Client: The target is a MADF domain-containing protein from Araneus ventricosus: MACKFDVTVLCELVEARPCLWDKRSASYKNEVVRERSWEEIFTFLDDEYDAKTSSEKKETGEKIMNKWTNIRDAFIRSLKSKSGQAAKKKLHLS

The starting nanobody, numbered sequentially along its chain, is: QVQLQESGGGLVQAGGSLRLSCAASGSVSSSDIMGWYRQAPGKQREFVAISKKDRTAPAGSVKGRFTISRDNAKNTVYLQMNSLEPEDTAVYYCNVRTESGDYWGQGTQVTVSA

Predicted complex (target, then binder):
């Protein structure tokens, strides 16, 4: 069965990890820190993640990261027709 | 159904500490997500911290100052707030997310004076 997770929780988990979105952060370009941050998100969202094979972990990780990319891209598109301080904050999270 | 009772809010001087508690009654398991959000006057509600089982995720703005913890035997989540700043002044809401729905407390006021 497909892994299911709350989109709002995904956004909050990414916000909690500046290395994934804050270009000013020293860790933003640190591949090791970013990979570990994503692993924490996968483990938080998927109760069975740690027991999965390497192939299953890769599949789960790709699904979650793709979902984040789609959320971020859709949010950016909605900003082009509107403005606001809250929208600018969400843009920085992407 | 889940009912939430928040406590621990109040007035504190900058640099001080507060500990918020939120007791949940009803059907809550350790796999459900419990957390804290806050809303200052004229601002949108802001994520503060969430927990699931033994995992936690504080917001970047409070990382290092606020700690979320959880007592699954009591279905209670805590927010330890240290090094409080006037910018932390807000109504703090407890939230529980279950398969049956999202539940919110009534909120507890935290006021940090300079």
């Amino acid at each position: 069965m497909a892994c299911k997770f709350d989109v709002t929780v995904l956004c909050e988990l990414v916000e909690a990890r500046p290395c994934l979105w804050d270009k000013r952060s020293a860790s933003y370009k640190n591949e090791v820190v970013r990979e570990r941050s994503w692993e924490e998100i996968f483990t938080f969202l998927d109760d069975e993640y740690d027991a999965k094979t390497s192939s299953e972990k890769k599949e789960t990780g790709e699904k979650i990261m793709n979902k984040w990319t789609n959320i971020r891209d859709a949010f950016i598109r909605s900003l082009k027709s509107k403005s606001g301080q809250a929208a600018k904050k969400k843009l920085h999270l992407s | 159904q889940v009912q939430l009772q928040e406590s621990g809010g109040g007035l504190v001087q900058a640099g001080g500490s507060l500990r918020l508690s939120c007791a949940a009654s009803g059907s809550v398991s350790s796999s459900d997500i419990m957390g804290w959000y806050r809303q200052a006057p004229g601002k949108q509600r802001e994520f503060v911290a969430i927990s699931k089982k033994d995992r936690t995720a504080p917001a970047g703005s409070v990382k290092g100052r606020f700690t979320i913890s959880r007592d699954n035997a009591k279905n209670t989540v805590y927010l330890q707030m240290n090094s409080l700043e006037p910018e932390d002044t807000a109504v703090y809401y407890c939230n529980v997310r279950t398969e049956s729905g999202d539940y919110w407390g009534q909120g507890t006021q935290v006021t940090v004076s300079a």

Consultant: Every structure and binding outcome here is a computer prediction, and none is a measurement.

Client: With the starting design as the reference, what happens with histidine in place of Lys52, in the binder's CDR2?

Consultant: Predicted affinity decreases. Lys52 lies against the target's Phe44, hydrogen bonds to its backbone and forms a salt bridge with target Asp47. With histidine, the nanobody has no reliable placement. A shorter, mostly neutral ring probably cannot combine those roles as lysine's flexible chain and charged tip do, so Lys52 stays.

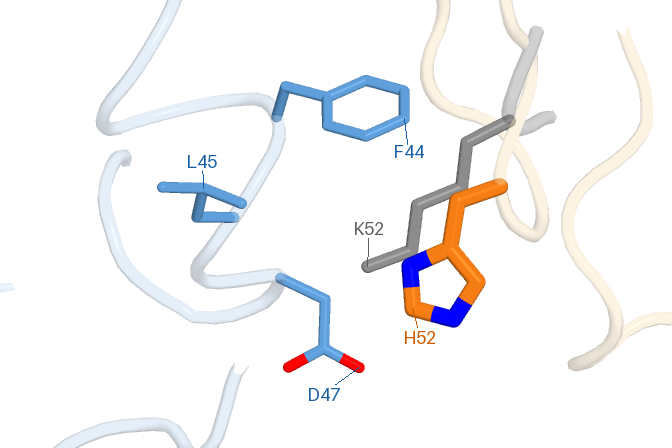
Histidine in place of Lys52 near target Phe44, Leu45 and Asp47, with the old side chain gray, the new one orange and target residues blue. Throughout, dashed lines are the polar contacts of just the one model drawn; some don't hold up in repeat predictions, and the text doesn't count them.

Client: What about leucine in place of Arg97, in CDR3?

Consultant: That is predicted to destabilize the complex severely. Arg97 makes salt bridges with the target's Asp6 and Glu12 and rests on its Val9, whereas the leucine variant has no convincing binding mode. A purely hydrophobic side chain may be a poor neighbor for the two acids.

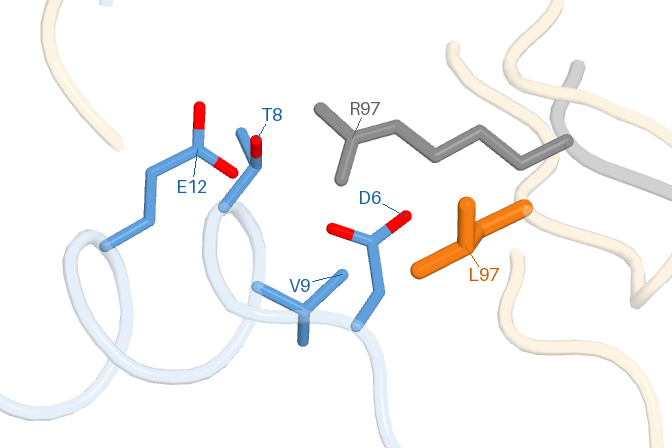
Leucine in place of Arg97, with target Asp6, Val9 and Glu12.

Client: And leucine in place of Lys53, in CDR2?

Consultant: It is predicted to be tolerated, with no real gain or loss. The salt bridge from Lys53 to target Asp47 gives way to a glancing contact. That bridge seems dispensable, perhaps because binder Lys52 and Arg55 also pair with Asp47 in the reference, which keeps its lysine.

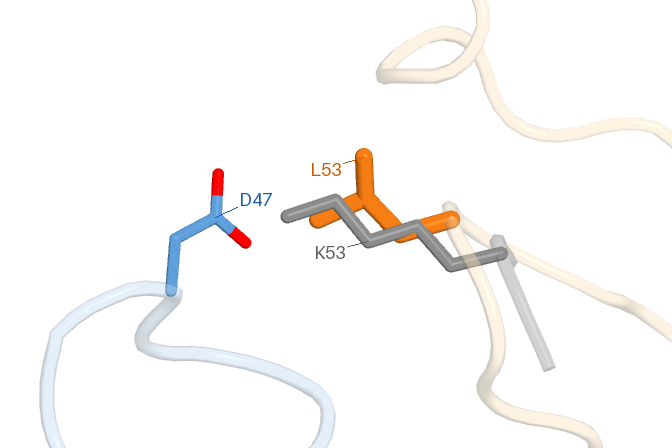
Leucine in place of Lys53, beside target Asp47.

Client: How does threonine in place of Arg55 fare, in the same loop?

Consultant: Predicted affinity is essentially unchanged. Arg55 lies across the target's Thr43 and Phe44, hydrogen bonds to the Thr43 backbone and pairs with Asp47. Threonine retains only the Phe44 contact, which suggests that arginine's polar interactions bring little net benefit. The reference stays the same.

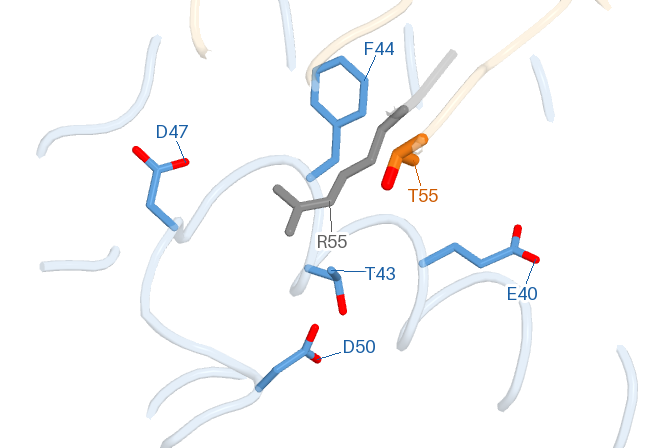
Threonine in place of Arg55, with target Thr43, Phe44 and Asp47.

Client: What does histidine in place of Arg97 do?

Consultant: The modelled interface holds about level, and the reference keeps arginine. Histidine makes no persistent contact with the target, so the salt bridges to Asp6 and Glu12 cannot be indispensable. The contacts do not explain why histidine passes where leucine does not, though its ability to take up a positive charge might help.

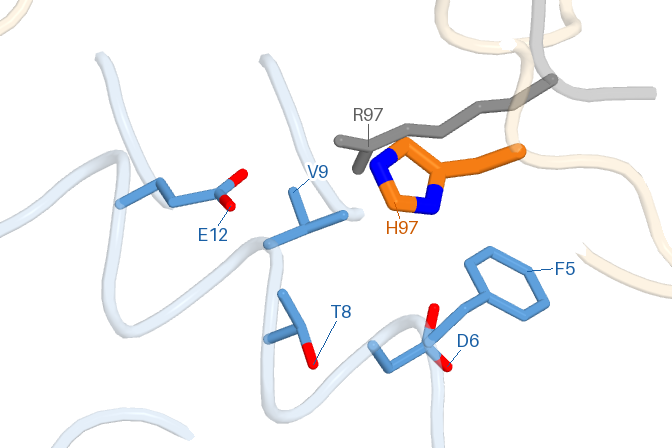
Histidine in place of Arg97, near target Asp6, Val9 and Glu12.

Client: Suppose we have tyrosine in place of Pro58, in CDR2?

Consultant: This substitution is predicted to be advantageous. Proline and tyrosine both only graze the target's Ala16, so direct contacts do not account for the gain. Replacing proline could let the backbone settle differently, but that is conjecture. The Tyr58 variant becomes the reference.

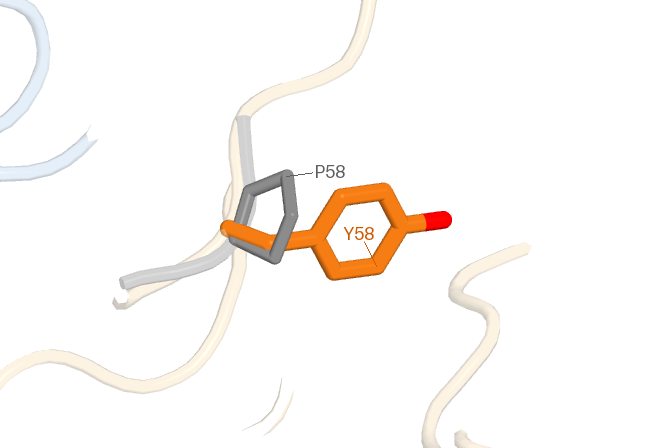
Tyrosine in place of Pro58, with no target residue close enough to be drawn.

Client: On that background, how about glutamate in place of Arg97?

Consultant: The modelled interface deteriorates sharply. Arginine's pairing with target Asp6 and Glu12 and its contact with Val9 give way to a complex with no dependable arrangement. Glutamate would bring a negative charge up to two others, making repulsion a likely cause.

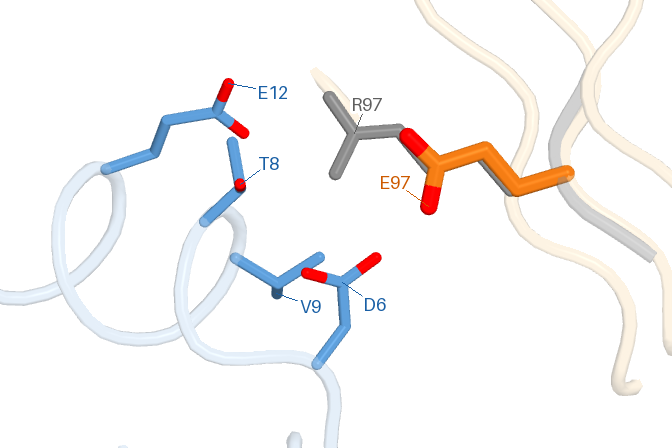
Glutamate in place of Arg97, overlaid on the reference pose with target Asp6, Val9 and Glu12.

Client: What is the prediction for histidine in place of Ala57, in CDR2?

Consultant: It is computed to be highly unfavorable. Ala57 just brushes the target's Leu13 and Arg17, and with histidine the nanobody finds no clear position on the target. Alanine's light contact need not mean spare room, and a ring may simply be too bulky here. Alanine stays.

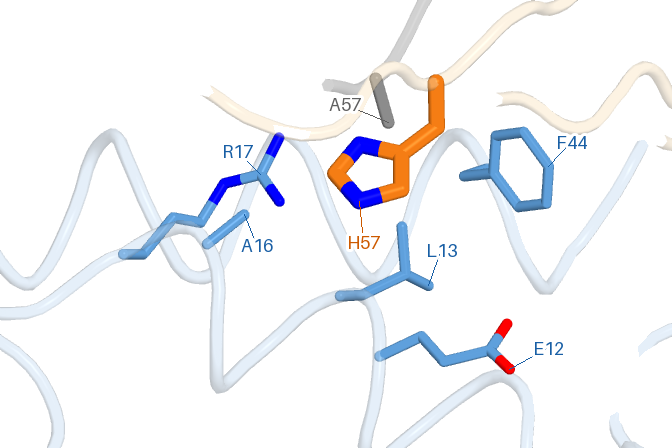
Histidine in place of Ala57, with target Leu13, Ala16 and Arg17.

Client: And asparagine in place of Arg97?

Consultant: Predicted affinity decreases steeply. No trustworthy pose remains, where arginine engages target Asp6, Val9 and Glu12. Asparagine is polar but short and cannot carry a positive charge, so polarity alone appears insufficient beside these acids.

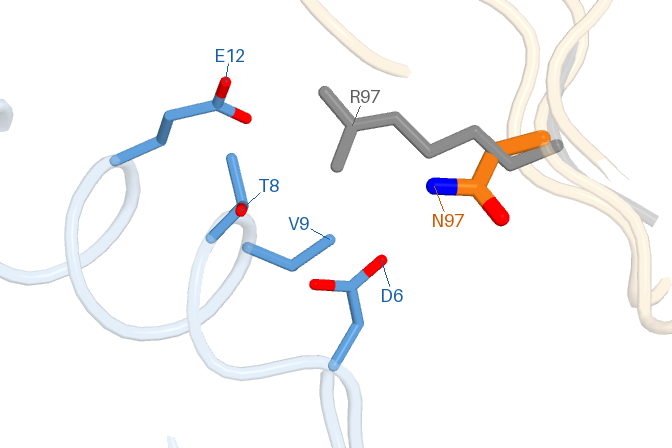
Asparagine in place of Arg97, overlaid on the reference pose with target Asp6, Val9 and Glu12.

Client: What about leucine in place of Arg97 now that Tyr58 is present?

Consultant: Again it is predicted to be very damaging. Leucine cannot make arginine's salt bridges to target Asp6 and Glu12, and the binding mode is once more uncertain. Seeing this on both backgrounds suggests a local mismatch that Tyr58 does not offset. Arg97 remains in the reference.

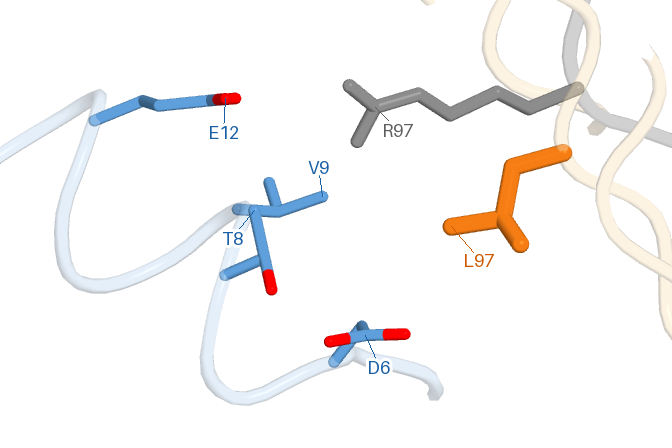
Leucine in place of Arg97 in the Tyr58 design, with target Asp6, Val9 and Glu12.

Client: How does methionine in place of Arg55 turn out?

Consultant: It is predicted to stabilize the complex greatly. In the current reference, Arg55 touches target Thr43 and Phe44 and hydrogen bonds to the Thr43 backbone, but no longer pairs with Asp47. Methionine gives up the hydrogen bond and keeps the packing on both residues. Its flexible, nonpolar chain probably covers this patch without the cost of partly burying a charge. The reference now carries Met55 and Tyr58.

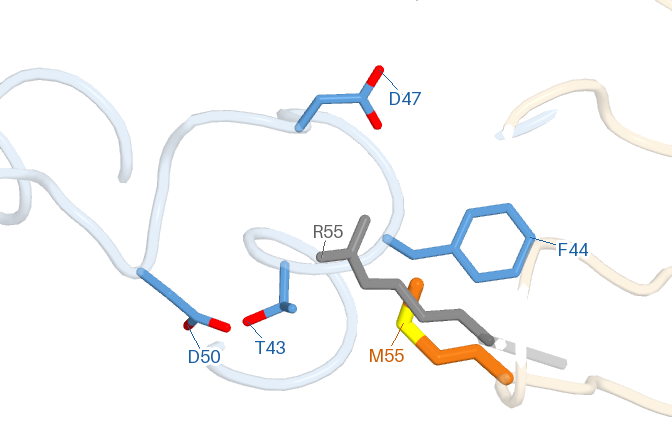
Methionine in place of Arg55, with target Thr43, Phe44 and Asp47.

Client: What follows from leucine in place of Ile33, in CDR1?

Consultant: A large decrease in predicted affinity. Ile33 touches the target's Val9 and Phe44 in this reference, and leucine touches both too, so the contact partners do not explain the loss. Isoleucine branches closer to the backbone, and that shape may fit better between the two hydrophobic residues. It is retained.

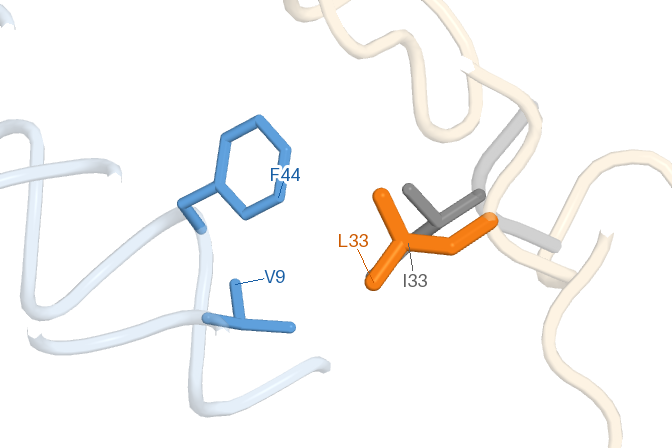
Leucine in place of Ile33, with target Val9 and Phe44.

Client: Take two CDR2 substitutions together: leucine in place of Ile50 and threonine in place of Met55.

Consultant: The pair is computed to be strongly unfavorable. Position 50 meets target Phe44 with either side chain, while threonine at 55 keeps Phe44 but loses Thr43. Threonine only matches arginine on the starting background, so giving up methionine plausibly costs something, but the effect of Leu50 cannot be separated out. Neither is carried forward.

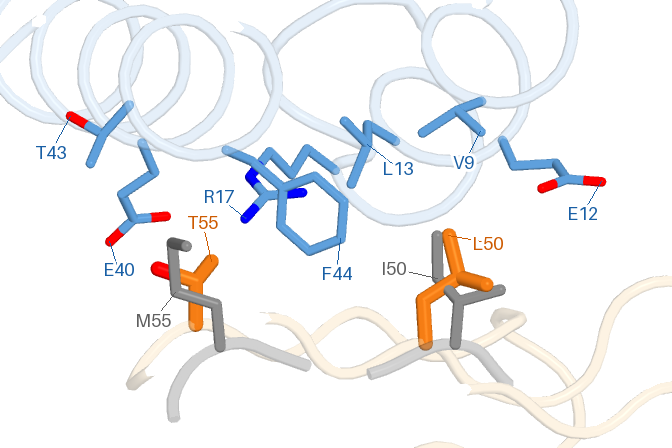
Leucine in place of Ile50 and threonine in place of Met55, with target residues including Thr43 and Phe44.

Client: And leucine in place of Met55, on its own?

Consultant: The modelled interface deteriorates. Leucine still lies against target Thr43 and Phe44, so a nonpolar side chain with the same partners is not enough. Methionine's longer, unbranched chain may follow this surface more closely, and it stays in the reference.

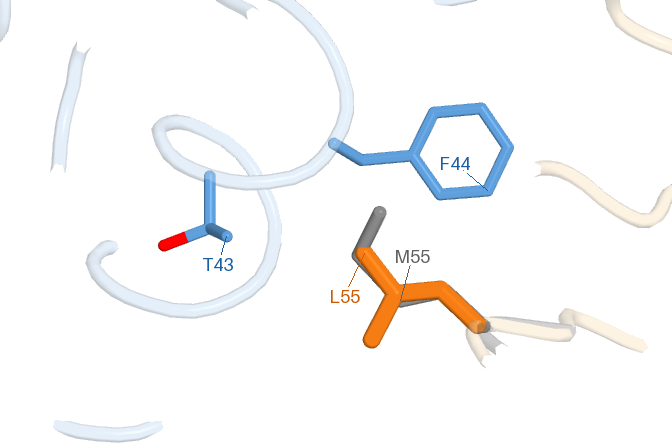
Leucine in place of Met55, with target Thr43 and Phe44.

Client: What about valine in place of Ser51, in CDR2, together with lysine in place of Arg97?

Consultant: Predicted affinity increases. Position 51 has only marginal contact with target Phe44 before and after. Lys97 rests against target Asp6 and Val9 without arginine's salt bridges, although it keeps a positive charge near the acids. The contacts offer no obvious reason for the gain, and neither substitution can be credited alone. Both join the reference.

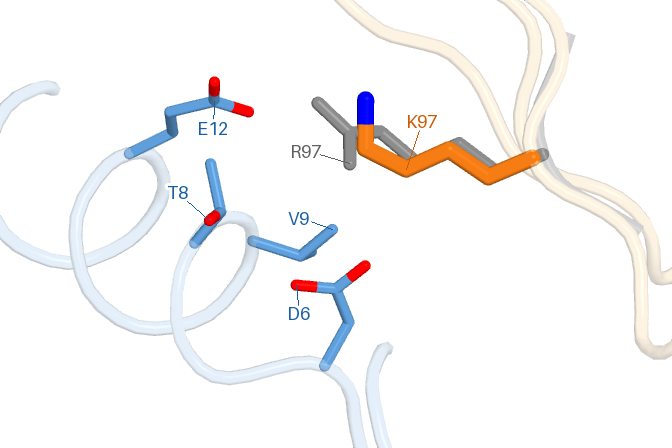
Lysine in place of Arg97, with target Asp6, Val9 and Glu12.

Client: How about histidine in place of Ser31, in CDR1, with tyrosine in place of Lys52?

Consultant: Together they are predicted to destabilize the complex severely. In the reference, Ser31 skims target Asp47, while Lys52 pairs with that acid and engages both the backbone and surface of Phe44. The variant has no well-defined pose. Losing Lys52 is a reasonable suspect, given the result with histidine at 52, but His31 could contribute. The reference is unchanged.

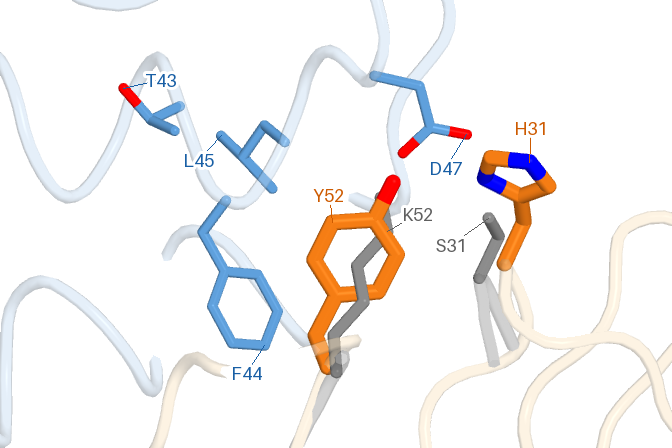
Histidine in place of Ser31 and tyrosine in place of Lys52, overlaid on the reference pose with target Phe44 and Asp47.

Client: Which design comes out best overall?

Consultant: The one carrying Val51, Met55, Tyr58 and Lys97. Its predicted affinity is far higher than that of the starting design, and its interface is modelled with confidence.

Its sequence is: QVQLQESGGGLVQAGGSLRLSCAASGSVSSSDIMGWYRQAPGKQREFVAIVKKDMTAYAGSVKGRFTISRDNAKNTVYLQMNSLEPEDTAVYYCNVKTESGDYWGQGTQVTVSA

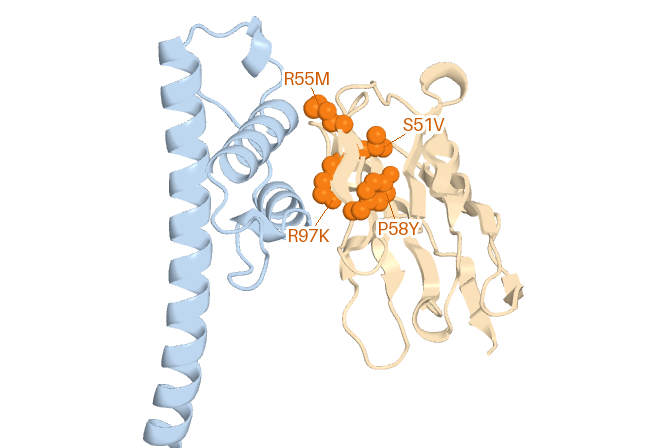
The whole final complex, with the target pale blue, the binder pale orange and side chains that differ from the start as orange spheres.

Client: What does this target want from a binder?

Consultant: The predictions favor well-fitted nonpolar side chains around the target's helical Phe44. Binder Ile33 spans Val9 and Phe44, Ile50 adjoins Phe44, and Met55 covers Thr43 and Phe44. Shape seems to matter, since leucine is an inferior substitute at both 33 and 55.

They also favor positive charge near the target's acidic loop residues. Binder Lys52 links the Phe44 backbone and Asp47, while the neighboring Lys53 is replaceable. Position 97, beside target Asp6 and Val9, suits arginine or lysine and tolerates histidine. The framework's Tyr37 and Phe47 meet target Glu12, with a hydrogen bond from the tyrosine, though neither is varied here. Tyr58 is favored for unclear reasons, and Val51 is supported only in combination with Lys97.

The predictions argue against leucine, asparagine or glutamate at binder position 97, against trading Lys52 for a ring, and against a bulky residue such as histidine at 57.